Interviewer: The target is peptide-methionine (S)-S-oxide reductase from Neoptera: MDNTVNHSVVHNNSTPFQTATFGMGCFWGADCLFGATTGVLRTKVGYAGGTKVNPKYRDLGDHTEVISIDFDPTIISYEQLLDLFWNNHEYGLTKKIKRQYMSLILTHSAEQREIANRSRQTEQGKRTPEVIITEIADAGVFYPAEDVVKVQSAKRGGRGLWVN

The starting design is a 68-residue minibinder: MTETEKNIAELDRIIEELKTLIKELRARVKKTGSEEVALIVVHTFDIPNIVFFIRKQFEILLEEERAQ

Predicted complex (target, then binder):
Amino acid sequence: MDNTVNHSVVHNNSTPFQTATFGMGCFWGADCLFGATTGVLRTKVGYAGGTKVNPKYRDLGDHTEVISIDFDPTIISYEQLLDLFWNNHEYGLTKKIKRQYMSLILTHSAEQREIANRSRQTEQGKRTPEVIITEIADAGVFYPAEDVVKVQSAKRGGRGLWVN
Amino acid sequence: MTETEKNIAELDRIIEELKTLIKELRARVKKTGSEEVALIVVHTFDIPNIVFFIRKQFEILLEEERAQ
């Protein structure tokens, strides 16, 4: 289990990986969670799930704040990432919440779509009579957040200091 | 237990306490259902997720200590 050391190393980009994308409220909290998760190789915060071209933090249009997660499937499974997703955000009270903070799973393959649908069905069983409002859709274009928005994320994952 | 192990255990306890508080807040606001209150609950989940990140820094330290 040596990939925890490599989580802090940007140049380990040659490691085979898969990508998961979640909207789960504020992407800074998601970045902290998944950035600290063993088996996650890198995280990127940004905007996805809408149609506006080149969204910005102050002009998102119909996009959601999302975390893009590159992970090593030999260390952590997509199912385990979904467990972290379900256990660490609000997805039942937010029926009317802004699209910016929507509960969202953007899938990168047919396998991920099937797993995500089953996972939501299982979670819905635990929560009934509450209705899970999480949307599942195929991943489209991911727009990375602006450099100013990214400063915190870039300093936490590498050899940089938490406080700078 | 080493001090680093004690710090990790304490952070695990704090994370569980925070999640319990969020569950209580959620139960209290569920009946009112306002969008503004729901958004407050959404943002509150940032707190235990940040504490989890801090916990990871102590895990890295612990692995370094054990490698020595």

Where do they meet?

Designer: The binder's second helix runs along target residues C26 to A36 and N88 to Y101, while its first reaches target N88, E90, L93 and E130. Every structure and outcome here is a computed prediction, with nothing measured.

Interviewer: With that design as the incumbent, could H43I give a tighter predicted hold?

Designer: No, the predicted hold is far looser. H43 rests against target Y101, and with isoleucine no reliable pose emerges. The branched side chain may be a poor substitute for a flat, polar ring.

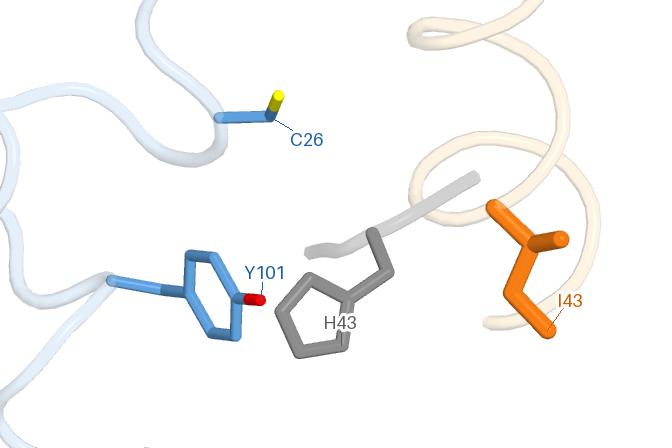
H43I near target C26 and Y101, with the old side chain gray, the new one orange and target residues blue. Throughout, dashed lines are the polar contacts of just the one model drawn; the text goes by what most predictions agree on, which may be fewer bonds.

Interviewer: Is F53D an improvement?

Designer: No, it's predicted to be a big step backward. F53 lies against target C32, A36 and W162, and the candidate's placement is uncertain. That largely nonpolar patch probably cannot accommodate a charge.

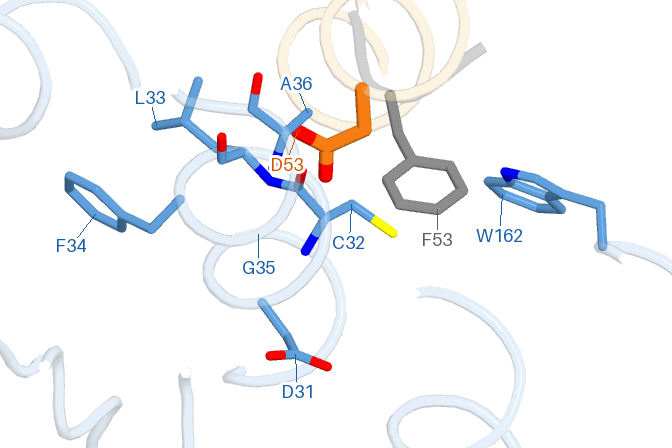
F53D laid onto the earlier pose, near target C32, A36 and W162.

Interviewer: Does L11A+D46A+F52L+L61K make the binder less effective?

Designer: No, more effective in the prediction, so it becomes the incumbent. Positions 11 and 61 have no lasting target contact. D46 met target C26, whereas alanine grazes G29, and L52 only brushes target L33, A36 and N88. Binder F53 trades target A36 for G35 and R159, and binder K56 moves its hydrogen bond from target T38 to R156's backbone. Smaller side chains may let the helix settle, but no single mutation can be credited.

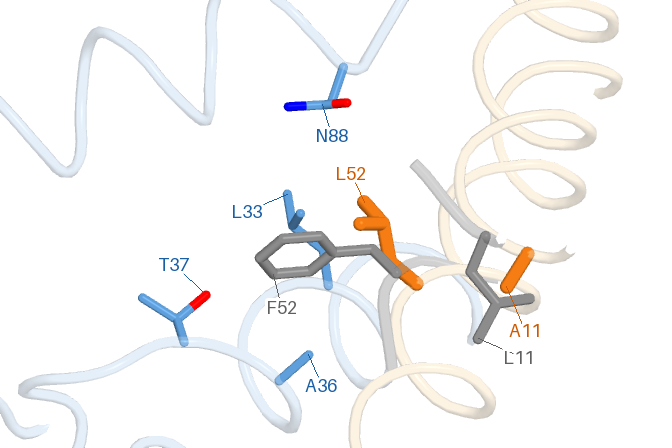
F52L and L11A, with target L33, A36 and N88.

Interviewer: Would H43F be expected to raise or lower binding?

Designer: The prediction is that it lowers it sharply. No dependable pose remains. Phenylalanine keeps a ring to offer target Y101, so histidine's size or polarity may be what counts.

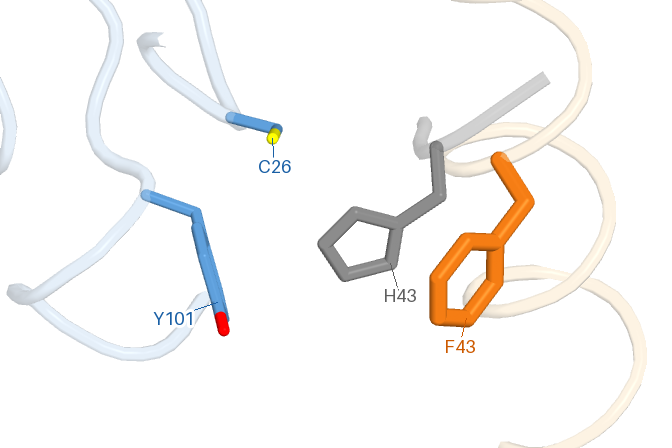
H43F laid onto the earlier pose, near target C26 and Y101.

Interviewer: Does R26E+L39Y+F45I+F53Y disrupt association?

Designer: Yes, severely in the prediction, leaving the placement unresolved. R26 formed salt bridges with target E90 and E130, which glutamate would probably repel. The interface rings F45 and F53 change too, as does L39, so blame cannot be assigned.

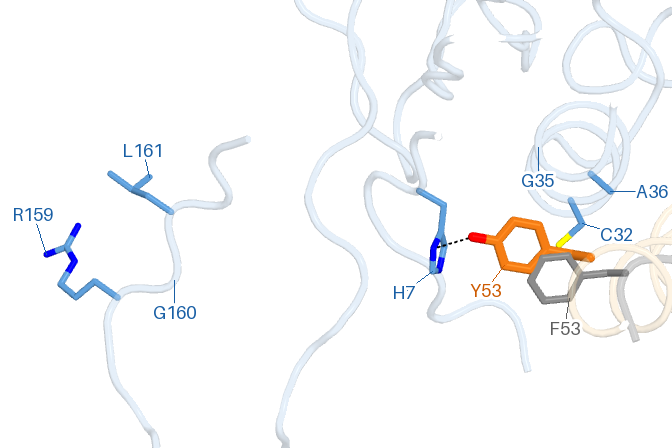
F53Y near target C32, G35, R159 and L161.

Interviewer: Could R26L+V29F+K30Y+Q57V tighten the predicted hold?

Designer: No, the modelled hold is much looser, and the pose shifts. F29 and Y30 still meet target L93, and Y30 hydrogen-bonds to target E90 and E130. But L26 cannot form salt bridges, and V57 loses glutamine's hydrogen bonds to the backbone of target R159 and L161. Those losses may outweigh the gains.

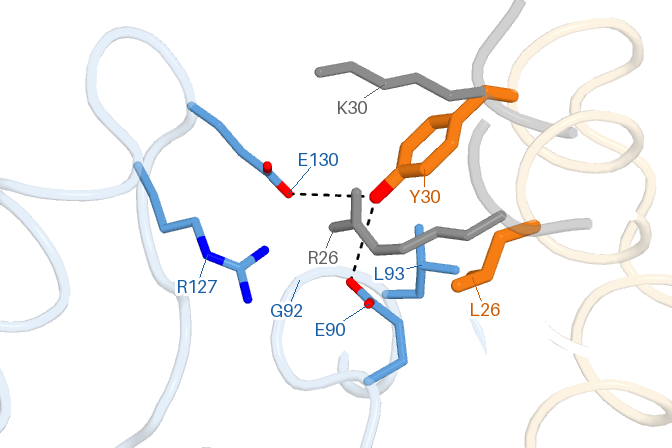
R26L and K30Y near target E90, L93 and E130.

Interviewer: Is L39M an improvement on the incumbent?

Designer: No, a large predicted step backward, without a trustworthy pose. L39 has no consistent target contact in this incumbent, so the contacts don't explain it.

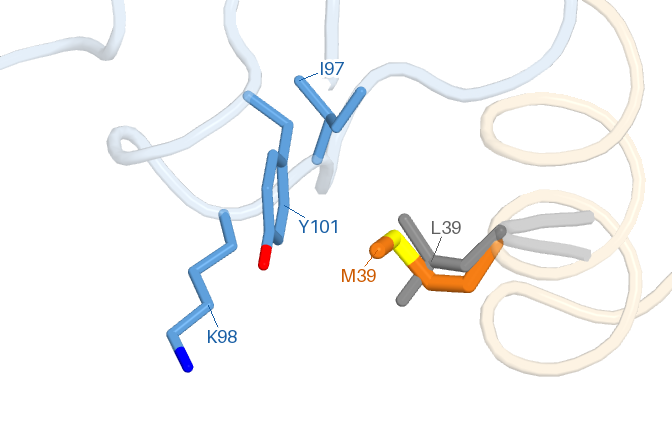
L39M laid onto the earlier pose, near target I97, K98 and Y101.

Interviewer: Does T2S make the binder less effective?

Designer: No, it's predicted to be about equally effective, and the incumbent stays. Neither side chain at this loop position engages the target, although binder F53 loses touch with target L161.

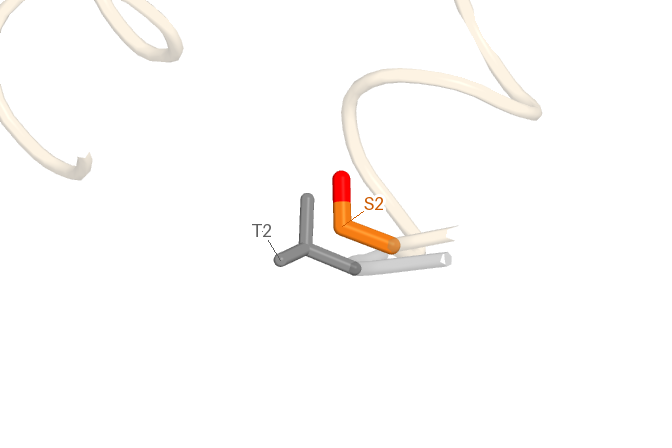
T2S, with no target residue close enough to draw.

Interviewer: Is K56Q predicted to raise or lower binding?

Designer: Lower it greatly, by the prediction. K56 lies along target A36, G157 and G158 and hydrogen-bonds to R156's backbone. The candidate adopts a different pose, with Q56 over by target Y91, G92, K95 and I97. Lysine's reach and charge may help fix the original placement.

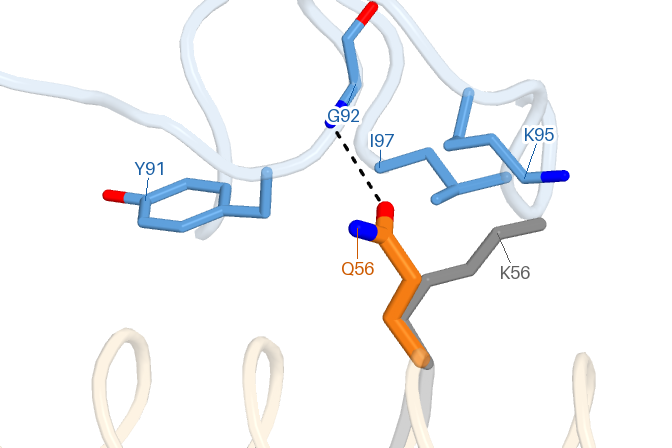
K56Q near target Y91, G92, K95 and I97, with the old binder laid onto the new pose.

Interviewer: Does A38L disrupt association?

Designer: Yes, predicted association suffers badly. A38 sits against target L93, and leucine yields no convincing pose, perhaps because there is little room.

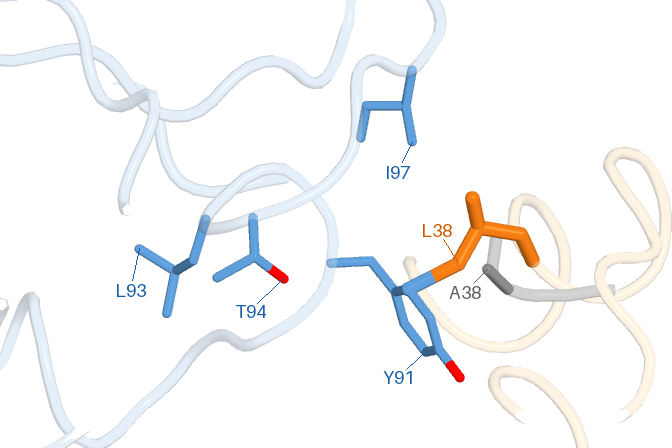
A38L near target L93, T94 and I97.

Interviewer: Could V37I give a tighter modelled hold?

Designer: Yes, a tighter predicted hold, making this the incumbent. Neither residue steadily touches the target. Binder V41 gains contact with target E90, while binder K30 leaves target L93. The effect may be indirect, through the binder's own packing.

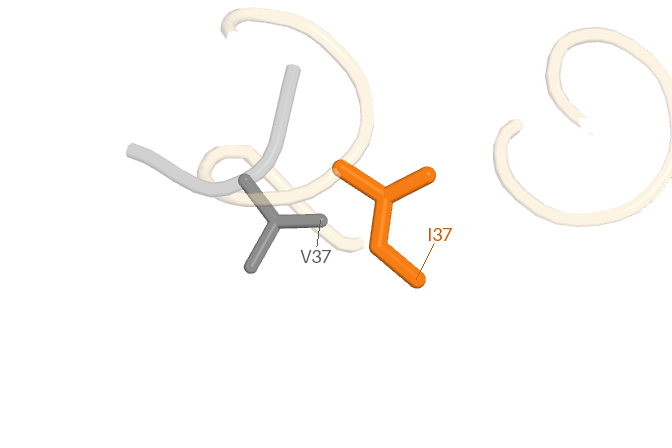
V37I, with no target residue close enough to draw.

Interviewer: Is T2S+H43F+F45Y+Q57K an improvement?

Designer: No, a major step backward in the prediction, with no settled pose. It alters F45, which lies across target N88, H89 and E90, and the backbone-binding Q57. H43F was already damaging alone and could suffice.

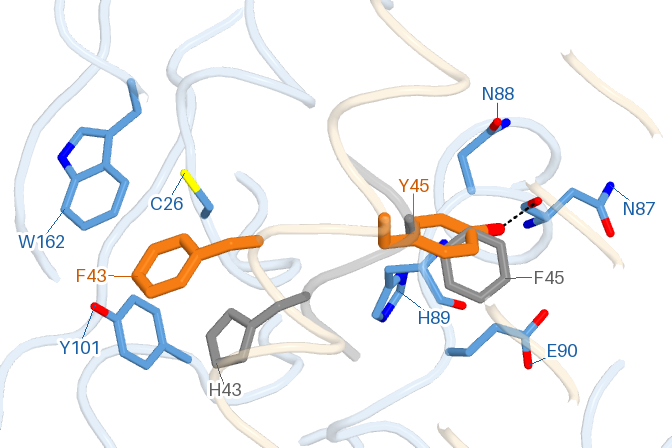
F45Y and H43F near target N88, H89, E90 and Y101.

Interviewer: Does H43F alone make this incumbent less effective?

Designer: Yes, it's expected to be far less effective. Histidine still meets target Y101, and phenylalanine again leaves the pose uncertain, so V37I offers no rescue.

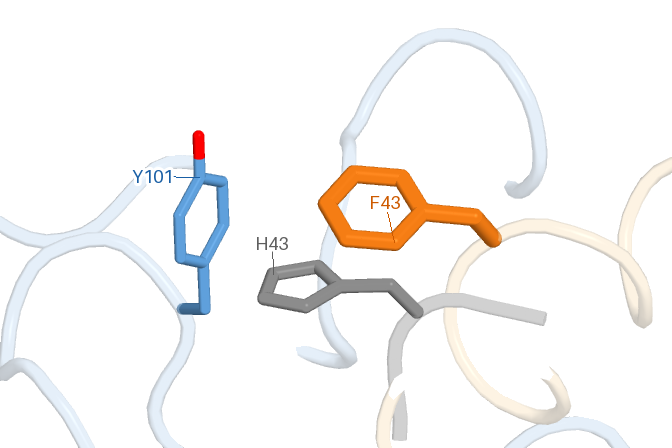
H43F beside target Y101.

Interviewer: Would Q57M be expected to raise or lower binding?

Designer: It's expected to lower it a great deal. Glutamine hydrogen-bonds to the backbone of target R159 and L161, whereas methionine merely skims L161 in a shifted pose. Their lengths are similar, which suggests the amide matters.

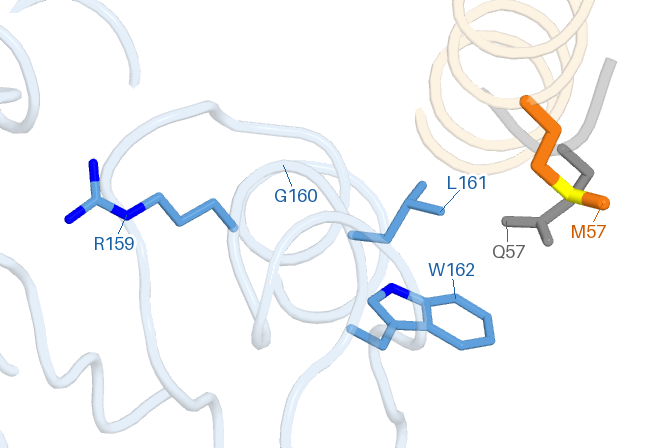
Q57M near target R159, G160, L161 and W162.

Interviewer: Does K30L+H43F+A46S+L52Y disrupt association?

Designer: Yes, heavily, as modelled. L30 touches target L93 but gives up lysine's salt bridge to target E130. F43 meets target C26 and Y101, S46 makes only light contact, and Y52 sits more fully against target L33 and A36. Added contact doesn't compensate, and H43F again clouds the others' roles.

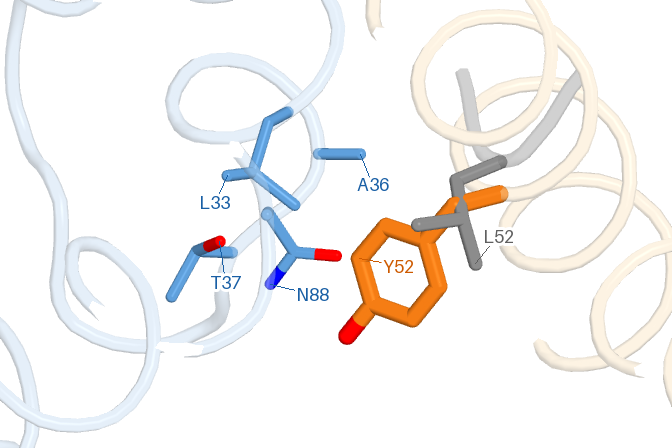
L52Y near target L33, A36 and N88.

Interviewer: Could I60T tighten the predicted hold?

Designer: No, the computed hold is much looser. Isoleucine leans on target R156 and G158, and threonine loses that contact. It is probably too short and polar to cover this stretch.

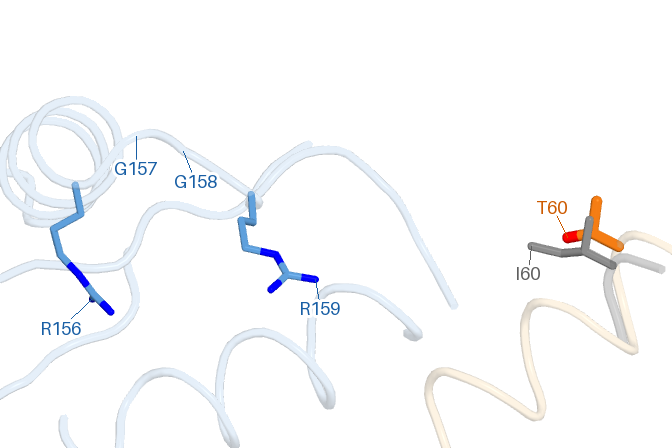
I60T near target R156, G157 and G158.

Interviewer: Is E63W an improvement?

Designer: No, it's a predicted step backward. Tryptophan presses against target R156, which glutamate only grazed. The larger surface may not repay losing a negative charge near arginine.

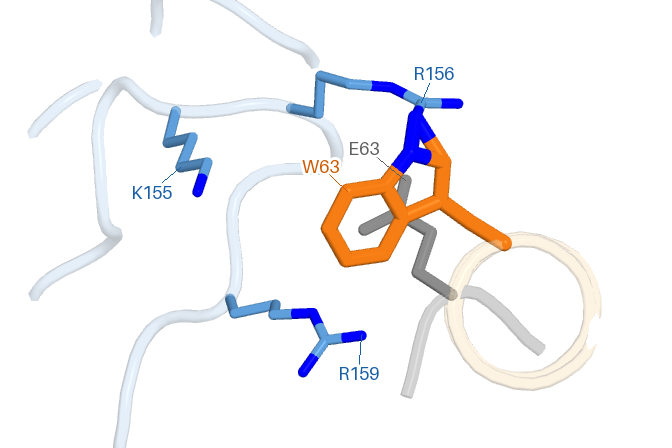
E63W near target K155, R156 and R159.

Interviewer: Does P48S make the binder less effective?

Designer: No, it's predicted to be more effective and becomes the incumbent. Position 48 has no lasting target contact either way, but proline interrupts a helix's backbone hydrogen bonding, so serine may relax the second helix. Binder L39 and V42 gain contact with target Y101, and V42 with G25, while binder contacts with target T94 disappear.

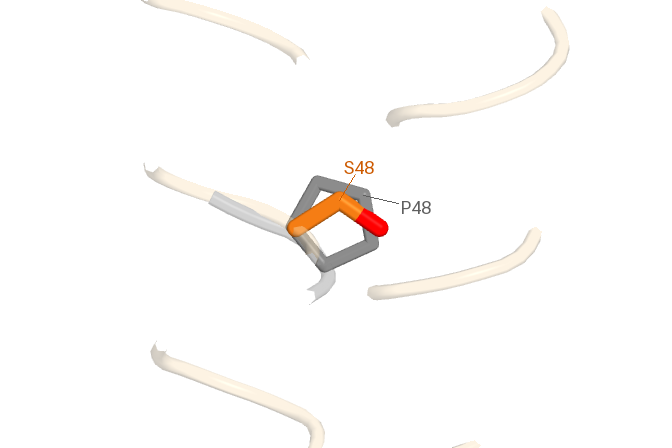
P48S, with no target residue close enough to draw.

Interviewer: Is F45L predicted to raise or lower binding?

Designer: Lower it substantially, as modelled. Leucine keeps target H89 and E90 but loses N88, and binder F53 and Q57 stop resting against target L161. The broad ring may help seat the whole helix.

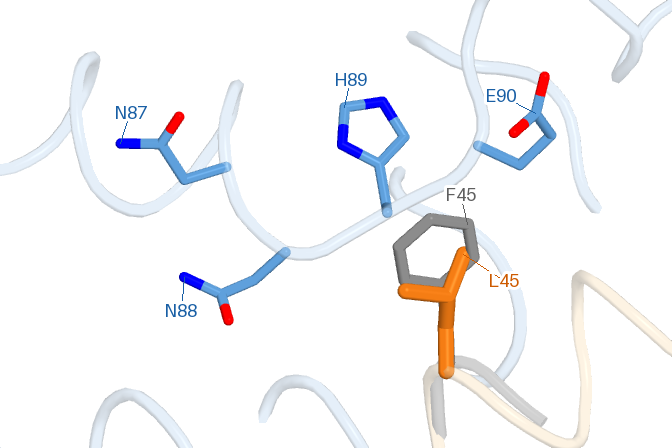
F45L near target N88, H89 and E90.

Interviewer: Which design is best overall?

Designer: The one carrying L11A+V37I+D46A+P48S+F52L+L61K, with a confidently modelled interface and far better predicted binding than the start: MTETEKNIAEADRIIEELKTLIKELRARVKKTGSEEIALIVVHTFAISNIVLFIRKQFEIKLEEERAQ

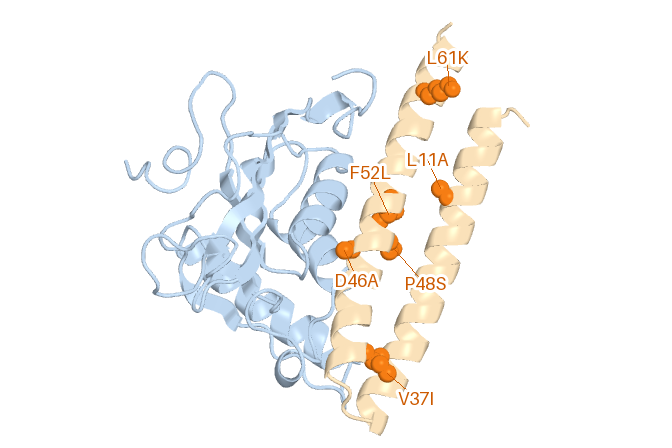
The final complex, with the target pale blue, the binder pale orange and side chains that differ from the start as orange spheres.

Interviewer: What does this target want from a binder?

Designer: The predictions favor phenylalanine at binder 45, across target N88 to E90, and at 53, against target C32 to A36, with histidine at 43 beside target Y101 and a small alanine at 38. Along target R156 to L161, they favor K56 and Q57 for backbone hydrogen bonds and a nonpolar I60. They also favor keeping L39 and E63.

The best design retains R26 and K30 facing the target's acidic E90 and E130, and has smaller side chains at 46 and 52, though these positions change only in combinations. Away from the contacts, the predictions favor isoleucine at 37 and serine over proline at 48.

They argue against a negative charge at 53, bulk at 38, a smaller side chain at 45, and greasy replacements for H43 or Q57.